Nanobody mutations against a bacterial DUF2769 domain-containing protein

The target is a bacterial DUF2769 domain-containing protein, possibly one domain of it: MPRVEYNQDNAQKCQCGVCPVQTQSECVKNLMMKMKQMKAQMEQTPENKMPEPKDMPGLYCAIGKAYCQDLDPTKGCVCPTCDVWKENNLKSKYYCQKGNAEVIG

The starting binder is a nanobody: QVQLVESGGGLVQPGGSLRLSCVASGFPSEYNLRARYGWFRQAPGKEREGLSRIGGGFFGFTSYSDSVKGRFTISRDNAKNTVYLQMNSLKPEDTAVYYCARKDSGSGSSDEYDYWGQGTQVTVSS

Backbone model:
């Protein structure tokens, strides 16, 4: 069983979408726009499927390092304010840069 | 003062549709984008049932219980601090009081949701 599950329950709690480490990334902005377009099309089919990990701009504590390479690790990580982090007793930060919770805890 | 107010309930025939709204007011603006919401319902004599959740951040991920998946759609309008539940193909077993709930991410509470609305009645009957 993975330390942090990659599922819709954790995705809806995830705070990476407002994290300064990635909010200025053009790569992440492009992923967010693609997800918004797909979500608009999927409102006719209300089930939200999890995207492939390479297309997910979040839950890095579950999936590992971000595929986008233009994140700014000098910015403050918001993981300690995230309920996924708290509920899974995570202790580290910057999973988007360092790897998932299996690797760095 | 912070509050959640549901509206849009009423009487509808089987197969019909309703759209519920939940307006959040009085919350500090810095929490609004990060807030997550859920819709719940409770019929007389039954436990409260979770129906759908919507996350915060740029792209609010959603999830649904099996009982409503495919019929109900949660959405949010962050500019209006409003969450919606579009309910289609309604059945008599959907009759219940529907509640909106909110959690501000990173609060000190262990509860799944910290704030609850007073509820709106939905009745599905011939």
């Amino acid at each position: 069983m993975p330390r942090v599950e990659y599922n819709q329950d954790n995705a809806q709690k995830c705070q990476c979408g407002v994290c300064p480490v990635q909010t200025q990334s053009e790569c992440v902005k492009n992923l967010m726009m693609k997800m918004k377009q797909m979500k608009a099309q999927m409102e006719q089919t209300p089930e939200n499927k999890m995207p492939e990990p390479k297309d997910m701009p979040g839950l890095y504590c579950a999936i590992g390092k971000a595929y986008c390479q233009d994140l700014d690790p000098t910015k403050g990580c918001v993981c300690p304010t995230c309920d996924v982090w708290k509920e899974n007793n995570l202790k580290s930060k910057y999973y988007c840069q360092k790897g998932n919770a299996e690797v760095i805890g | 003062q912070v509050q959640l107010v549901e509206s849009g309930g009423g009487l509808v025939q089987p197969g019909g549709s309703l759209r519920l709204s939940c307006v959040a007011s009085g919350f500090p603006s810095e929490y609004n984008l990060r807030a997550r919401y859920g819709w719940f319902r409770q019929a007389p004599g039954k436990e409260r049932e979770g129906l759908s959740r919507i996350g915060g951040g740029f792209f609010g991920f959603t999830s649904y219980s099996d009982s409503v998946k495919g019929r109900f759609t949660i959405s949010r309008d962050n500019a209006k601090n409003t969450v919606y539940l579009q309910m289609n193909s309604l059945k008599p077993e959907d009759t219940a009081v529907y509640y909106c709930a909110r959690k501000d991410s990173g609060s000190g509470s262990s509860d799944e949701y910290d704030y609850w609305g007073q509820g709106t009645q939905v009745t599905v009957s011939s």

Every structure and outcome here is computed, and none rests on a binding measurement. Residues are numbered sequentially along each chain, not by an antibody scheme.

The site has a nonpolar side, built around target M32, M35, P51 and M56, and a polar side that includes target K13, Q15, T81, D83 and K86. The binder's CDR2 loop covers the nonpolar side with F58, F59 and F61. In CDR1, L33 and R34 rest on target V18, while R36 forms a salt bridge with target D83. In CDR3, S105 and G106 hydrogen-bond to the backbone of target T81. Each round mutates the running best, initially this design, and is judged against it.

Round 1. The predicted binding call for R36S+G60A is a loss. In the running best, binder R36 lies against target K13 and pairs with D83, while the backbone of binder G60 hydrogen-bonds to target K39. Serine is probably too short to do the arginine's job, but the variant cannot be placed reliably on the target, and either mutation could be responsible.

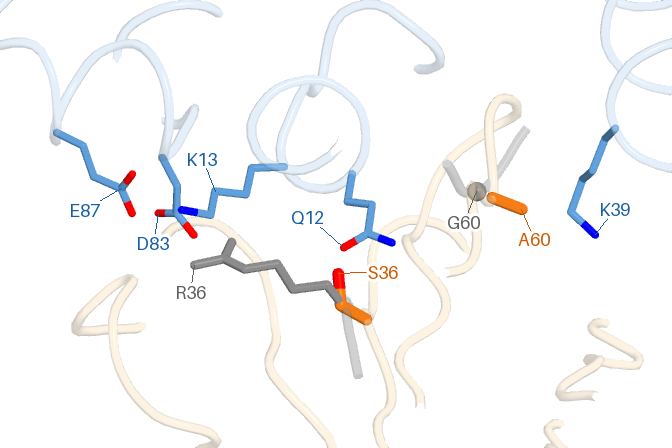
R36S+G60A is shown with target Q12, K13, K39 and D83, with old side chains in gray, new ones in orange and target residues in blue. The close-ups each come from a single predicted structure, whose polar contacts are dashed; the description keeps to bonds found in a majority of the models.

Round 2. The R36Y+R53T variant is expected to bind the target about equally well. Binder Y36 still leans on target K13 and replaces the salt bridge to D83 with a hydrogen bond, which suggests that a long, neutral donor can stand in for arginine. Binder R53 only grazes target D9 and Q12, whereas T53 hydrogen-bonds to Q12. Binder R34 also gains a hydrogen bond to target T81, but with no net advantage the pair is set aside.

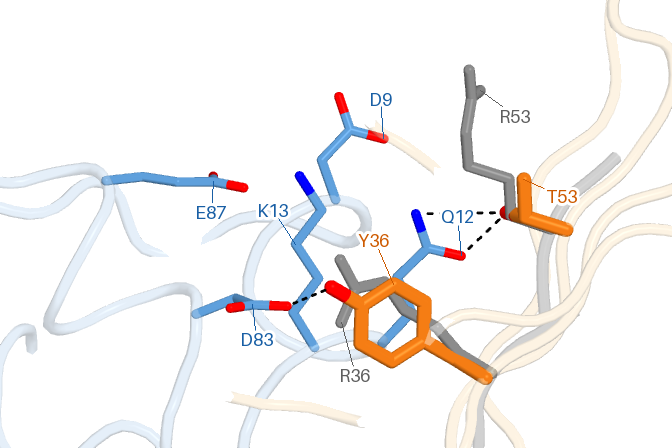
R36Y+R53T is shown with target D9, Q12, K13 and D83.

Round 3. With R36T+R53S, predicted binding weakens sharply. No dependable bound structure emerges to compare with the old contacts. Like serine, threonine probably cannot reach from binder position 36 to target K13 and D83, so a hydroxyl seems useful only on a long side chain. R53S may contribute to the loss as well.

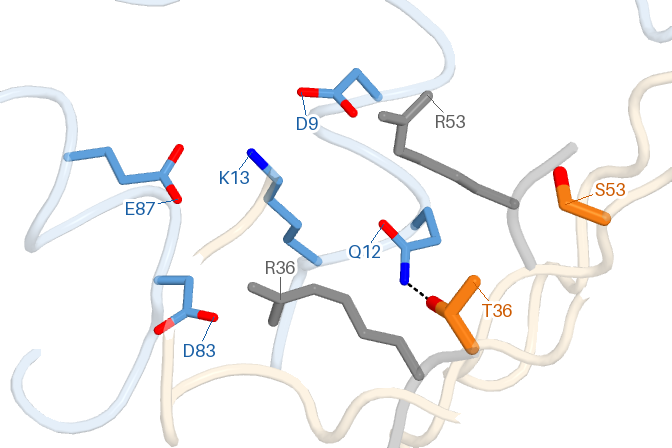
R36T+R53S is shown with target D9, Q12, K13 and D83.

Round 4. The computed binding call for R34Q+F58I is no change. Binder Q34 keeps the arginine's contact with target V18 but not with Q15. Binder I58 covers target G17 and M32 just as phenylalanine does, hinting that this spot does not require an aromatic ring. Binder K69 gains a salt bridge to target E47, but the starting design remains the running best.

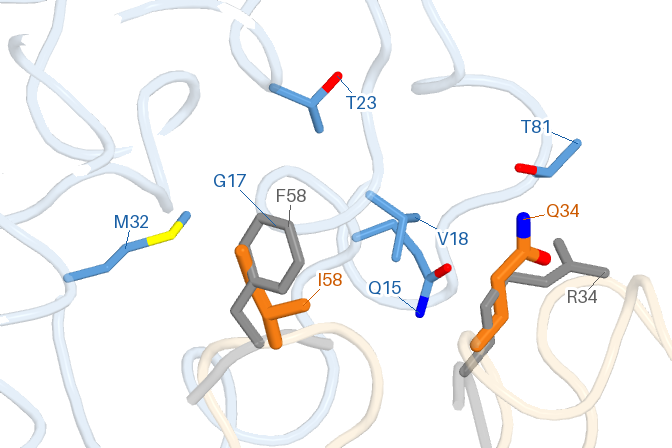
R34Q+F58I is shown with target Q15, G17, V18 and M32.

Round 5. The G57A+K103Y variant is predicted to bind worse. Before mutation, binder G57 only brushes target V18, and binder K103 is similarly marginal at target D83. These faint contacts do not explain the loss, and the variant's position on the target is too uncertain to help.

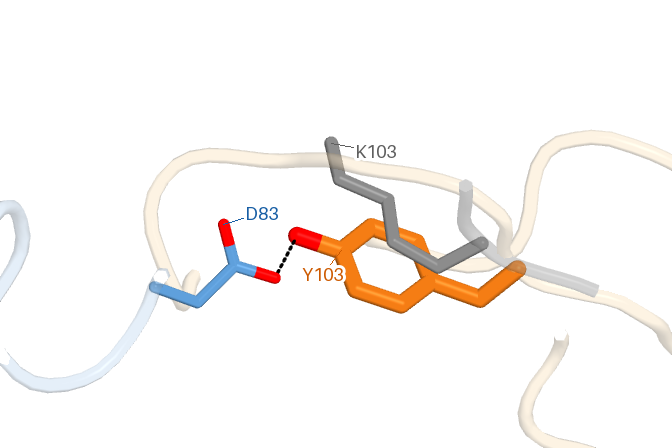
K103Y is shown with target D83.

Round 6. With F58Y+F59M, modelled binding improves. Binder F59 touches target M32 and M35, and M59 keeps both while extending to target C14 and P57. A flexible, nonpolar methionine plausibly follows this uneven surface better than a rigid ring does. Binder Y58 stays on target M32 but leaves G17. Elsewhere, binder R34 gains a hydrogen bond to target T81, and binder R36 keeps its salt bridge to target D83 while losing close packing there. Neither mutation is tested alone, and both enter the running best.

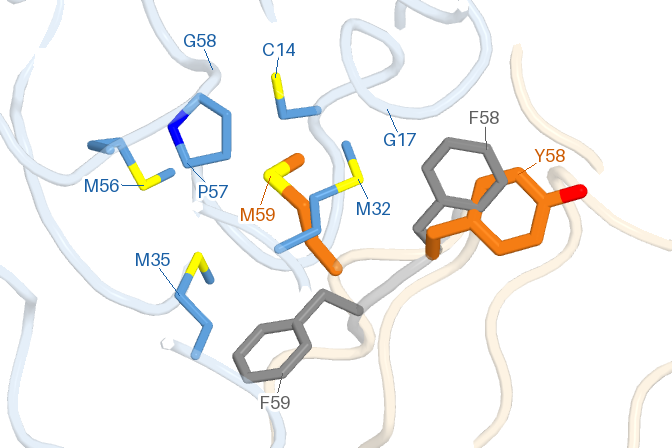
F58Y+F59M is shown with target C14, G17, M32, M35 and P57.

Round 7. The predicted binding call for G57V+G106Q is no change. The backbone of binder G106 hydrogen-bonds to target T81, D83 and K86, whereas neither Q106 nor V57 makes a lasting contact. Binder L33 leaves target V18, and binder R34 loses contacts with target Q15 and T81. Binder F61 spreads onto target K39 and M50, which may compensate. The pair is not kept.

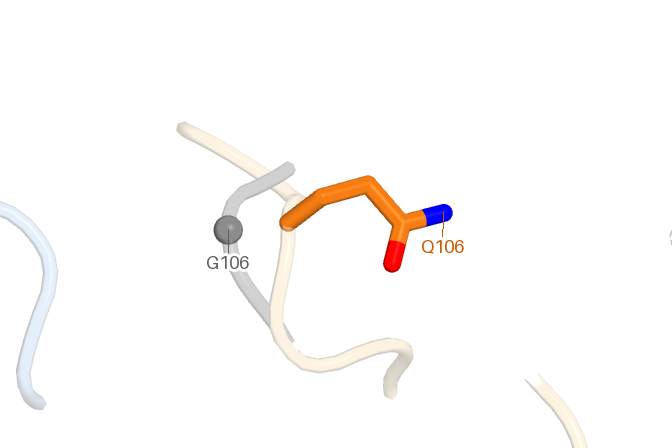
G106Q is shown with the old binder laid onto the new pose and no target residue near enough to draw.

Round 8. The G106K variant is expected to bind worse. Lysine gives up the glycine's backbone bonds and finds no stable partner, and binder L33 and R34 lose the same contacts as in round 7. Binder K103 gains a salt bridge to target D83 and binder R53 settles on target Q12, but apparently these do not make up the difference. Glycine, having no side chain, probably lets CDR3 approach closely enough to bond through its backbone.

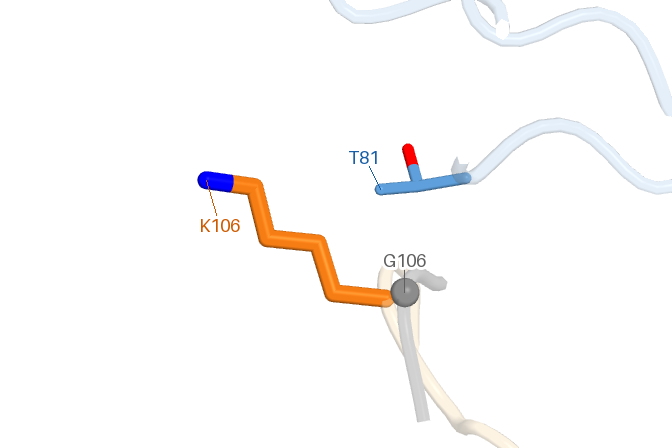
G106K is shown with target T81, the old binder laid onto the new pose.

Round 9. With S105R+G106E, computed binding weakens. Binder S105 hydrogen-bonds to target Q15 and the backbone of T81, while the much larger R105 holds on to nothing consistently. Binder E106 rests against target T81 and K86 without the glycine's hydrogen bonds. Binder R34 and R36 also lose contacts, although R53 gains one with target Q12. The likely lesson is that long, charged side chains are a poor trade for this closely fitted polar network.

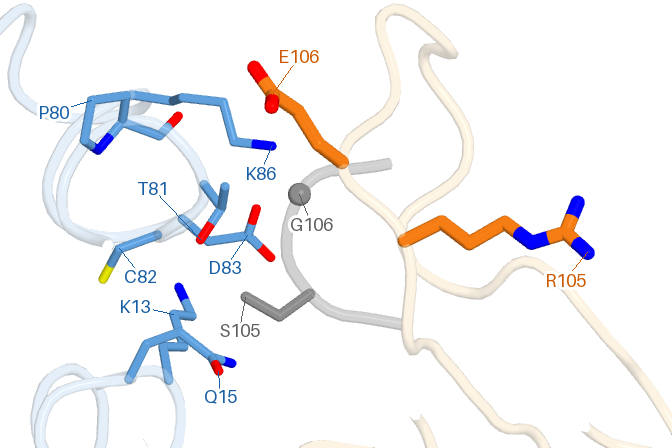
S105R+G106E is shown with target Q15, T81, D83 and K86.

Round 10. The modelled binding call for R34F+T62N is a loss. Binder R34 hydrogen-bonds to target T81 and, through its backbone, to Q15; F34 makes neither bond and lies on target G17 and V18. Binder position 62 stays peripheral. The whole nanobody shifts, gaining some packing but drawing binder L33 off target V18, binder M59 off target P57 and binder S105 off target Q15. The cost may therefore be spread across the interface.

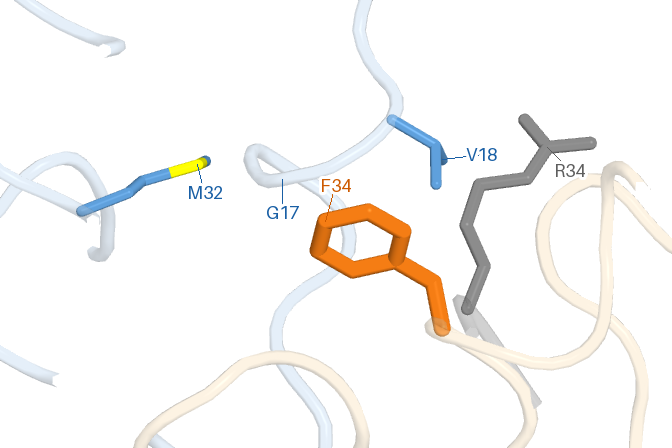
R34F is shown with target G17, V18 and M32, the old binder laid onto the new pose.

Round 11. The G55L+G60W variant is predicted to bind worse. In the running best, binder G55 and G60 make only glancing contact with target Q12 and K39, respectively. Bulky replacements might crowd the interface or bend CDR2 out of shape, but without a trustworthy model of this complex, that remains a guess.

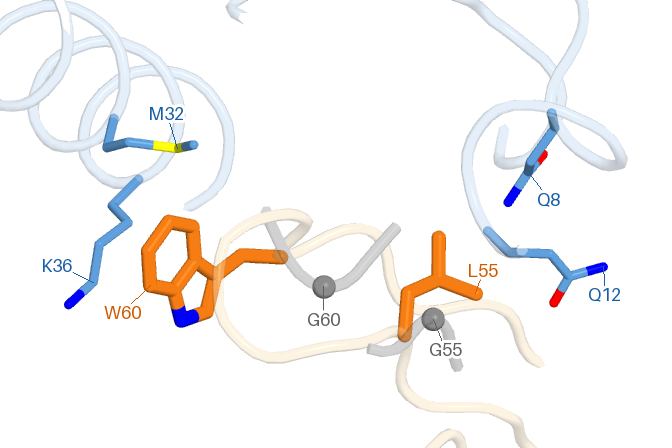
G55L+G60W is shown with target Q8, Q12, M32 and K36.

Round 12. With R53Q, predicted binding holds steady. Arginine and glutamine alike only skim target Q12, so the positive charge seems dispensable here. The backbone of binder T62 gains a hydrogen bond to target Q8, while binder R34 and R36 lose contacts and binder D111 approaches the like-charged target E87. The running best keeps R53.

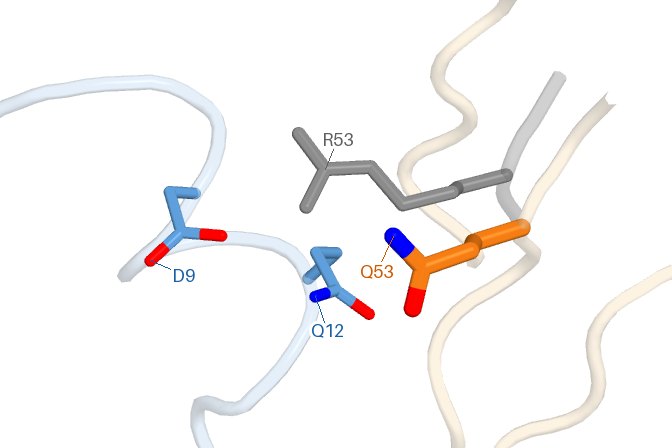
R53Q is shown with target D9 and Q12.

Round 13. The computed binding call for G55R+T62N is a large loss. Binder G55 has little contact with target Q12, as does binder T62 with target Q8 and N48, and the variant yields no credible bound arrangement. Both large replacements for G55 occur in losing variants, suggesting that the loop needs glycine's size or flexibility there. However, T62N also appears in two losing variants, so the blame cannot be assigned.

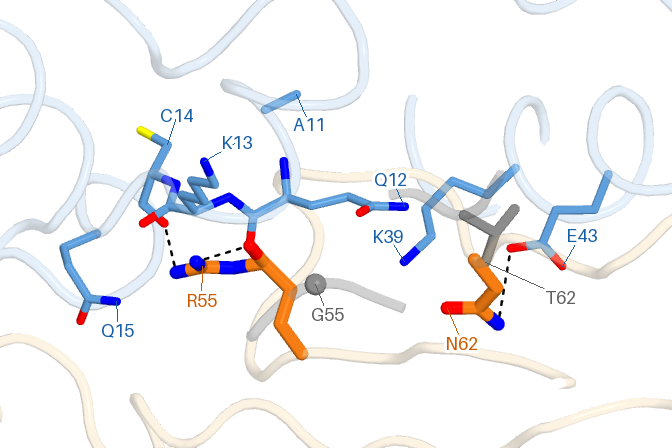
G55R+T62N is shown with target A11, Q12, K13, Q15 and K39.

Round 14. The R36Y+G60D variant is expected to bind better. Binder Y36 again lies against target K13 and hydrogen-bonds to D83, giving up the arginine's salt bridge and its contact with target Q12. Binder D60, like the glycine, hardly engages target K39, though its negative charge may suit that lysine. The backbones of binder G56 and target Q12 now hydrogen-bond. Binder R53 moves onto target Q12, near the like-charged K13, and binder L33 leaves target V18. R36Y brings no net gain with a different partner in round 2, so the credit stays with the pair, which joins the running best.

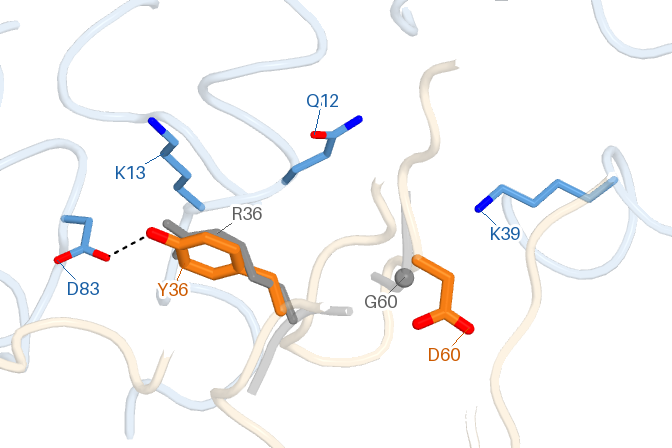
R36Y+G60D is shown with target Q12, K13, K39 and D83.

Round 15. With G56S, modelled binding improves. Binder S56 preserves the glycine's backbone bond to target Q12 and adds hydrogen bonds to target Q15 and the backbone of C14. Because this mutation stands alone, the gain belongs to it. Serine seems small enough to leave the loop in place while bringing a hydroxyl to nearby polar partners, and it is carried forward.

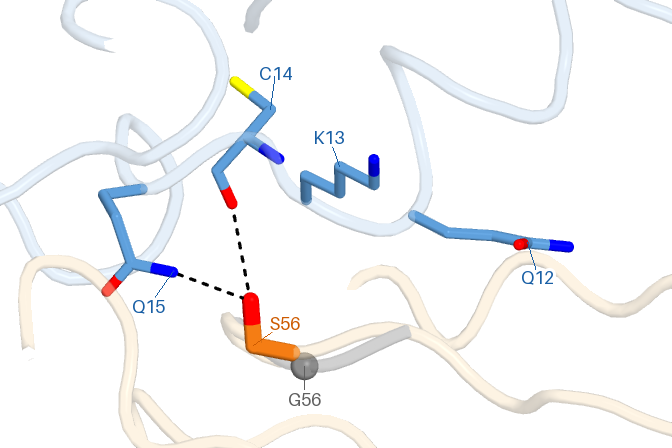
G56S is shown with target Q12, K13, C14 and Q15.

Round 16. The predicted binding call for F61L is a loss. Binder F61 spans target A11, Q12, M35, M50, P51 and M56. Leucine packs only against target A11, with a backbone hydrogen bond to Q12, and binder S105 loses its bond to target T81. Leucine is nonpolar too, but apparently lacks the breadth to cover this patch, so F61 stays.

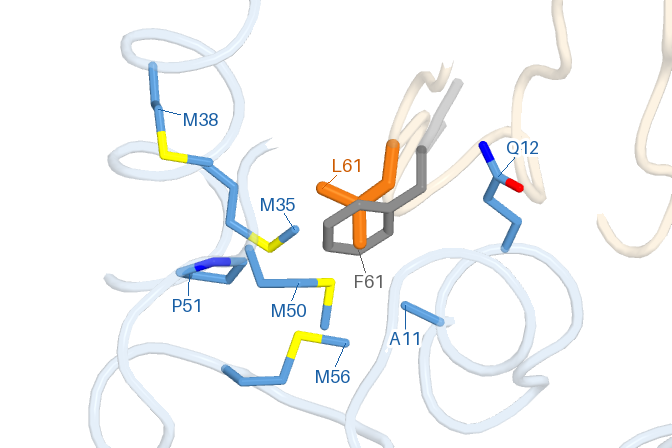
F61L is shown with target A11, Q12, M35, M50, P51 and M56.

The best design overall comes from round 15 and carries R36Y+G56S+F58Y+F59M+G60D: QVQLVESGGGLVQPGGSLRLSCVASGFPSEYNLRAYYGWFRQAPGKEREGLSRIGSGYMDFTSYSDSVKGRFTISRDNAKNTVYLQMNSLKPEDTAVYYCARKDSGSGSSDEYDYWGQGTQVTVSS

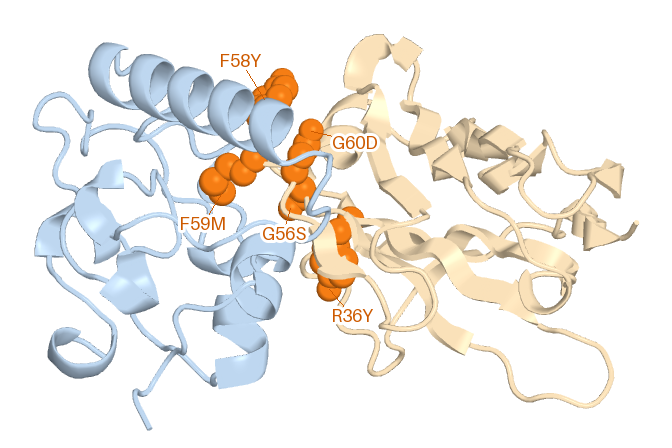
The whole final complex is shown with the target in pale blue, the binder in pale orange and the side chains that differ from the start as orange spheres.

This design is predicted to bind far better than the start, with moderate confidence in its modelled interface.

On the target's methionine-rich side, the predictions favor a broad aromatic ring at binder position 61 and a flexible nonpolar chain at 59, the latter tested only alongside Y58. On the polar side, they favor a small hydrogen-bonding serine at binder position 56, facing target Q12, C14 and Q15. Binder position 36 appears to need a long donor that reaches target K13 and D83, either arginine or tyrosine, with Y36 doing best in company with D60. Binder R34, S105 and G106 complete the network around target Q15, T81 and K86, where small CDR3 residues preserve the hydrogen bonds.

The predictions disfavor leucine at binder position 61 and lysine at 106. On the weaker evidence of paired mutations, they also argue against short side chains at 36, phenylalanine at 34 and bulky residues at 55, 60 or 105. Overall, they favor broad coverage of the nonpolar patch together with loops that stay close enough to hydrogen-bond to the target's backbone.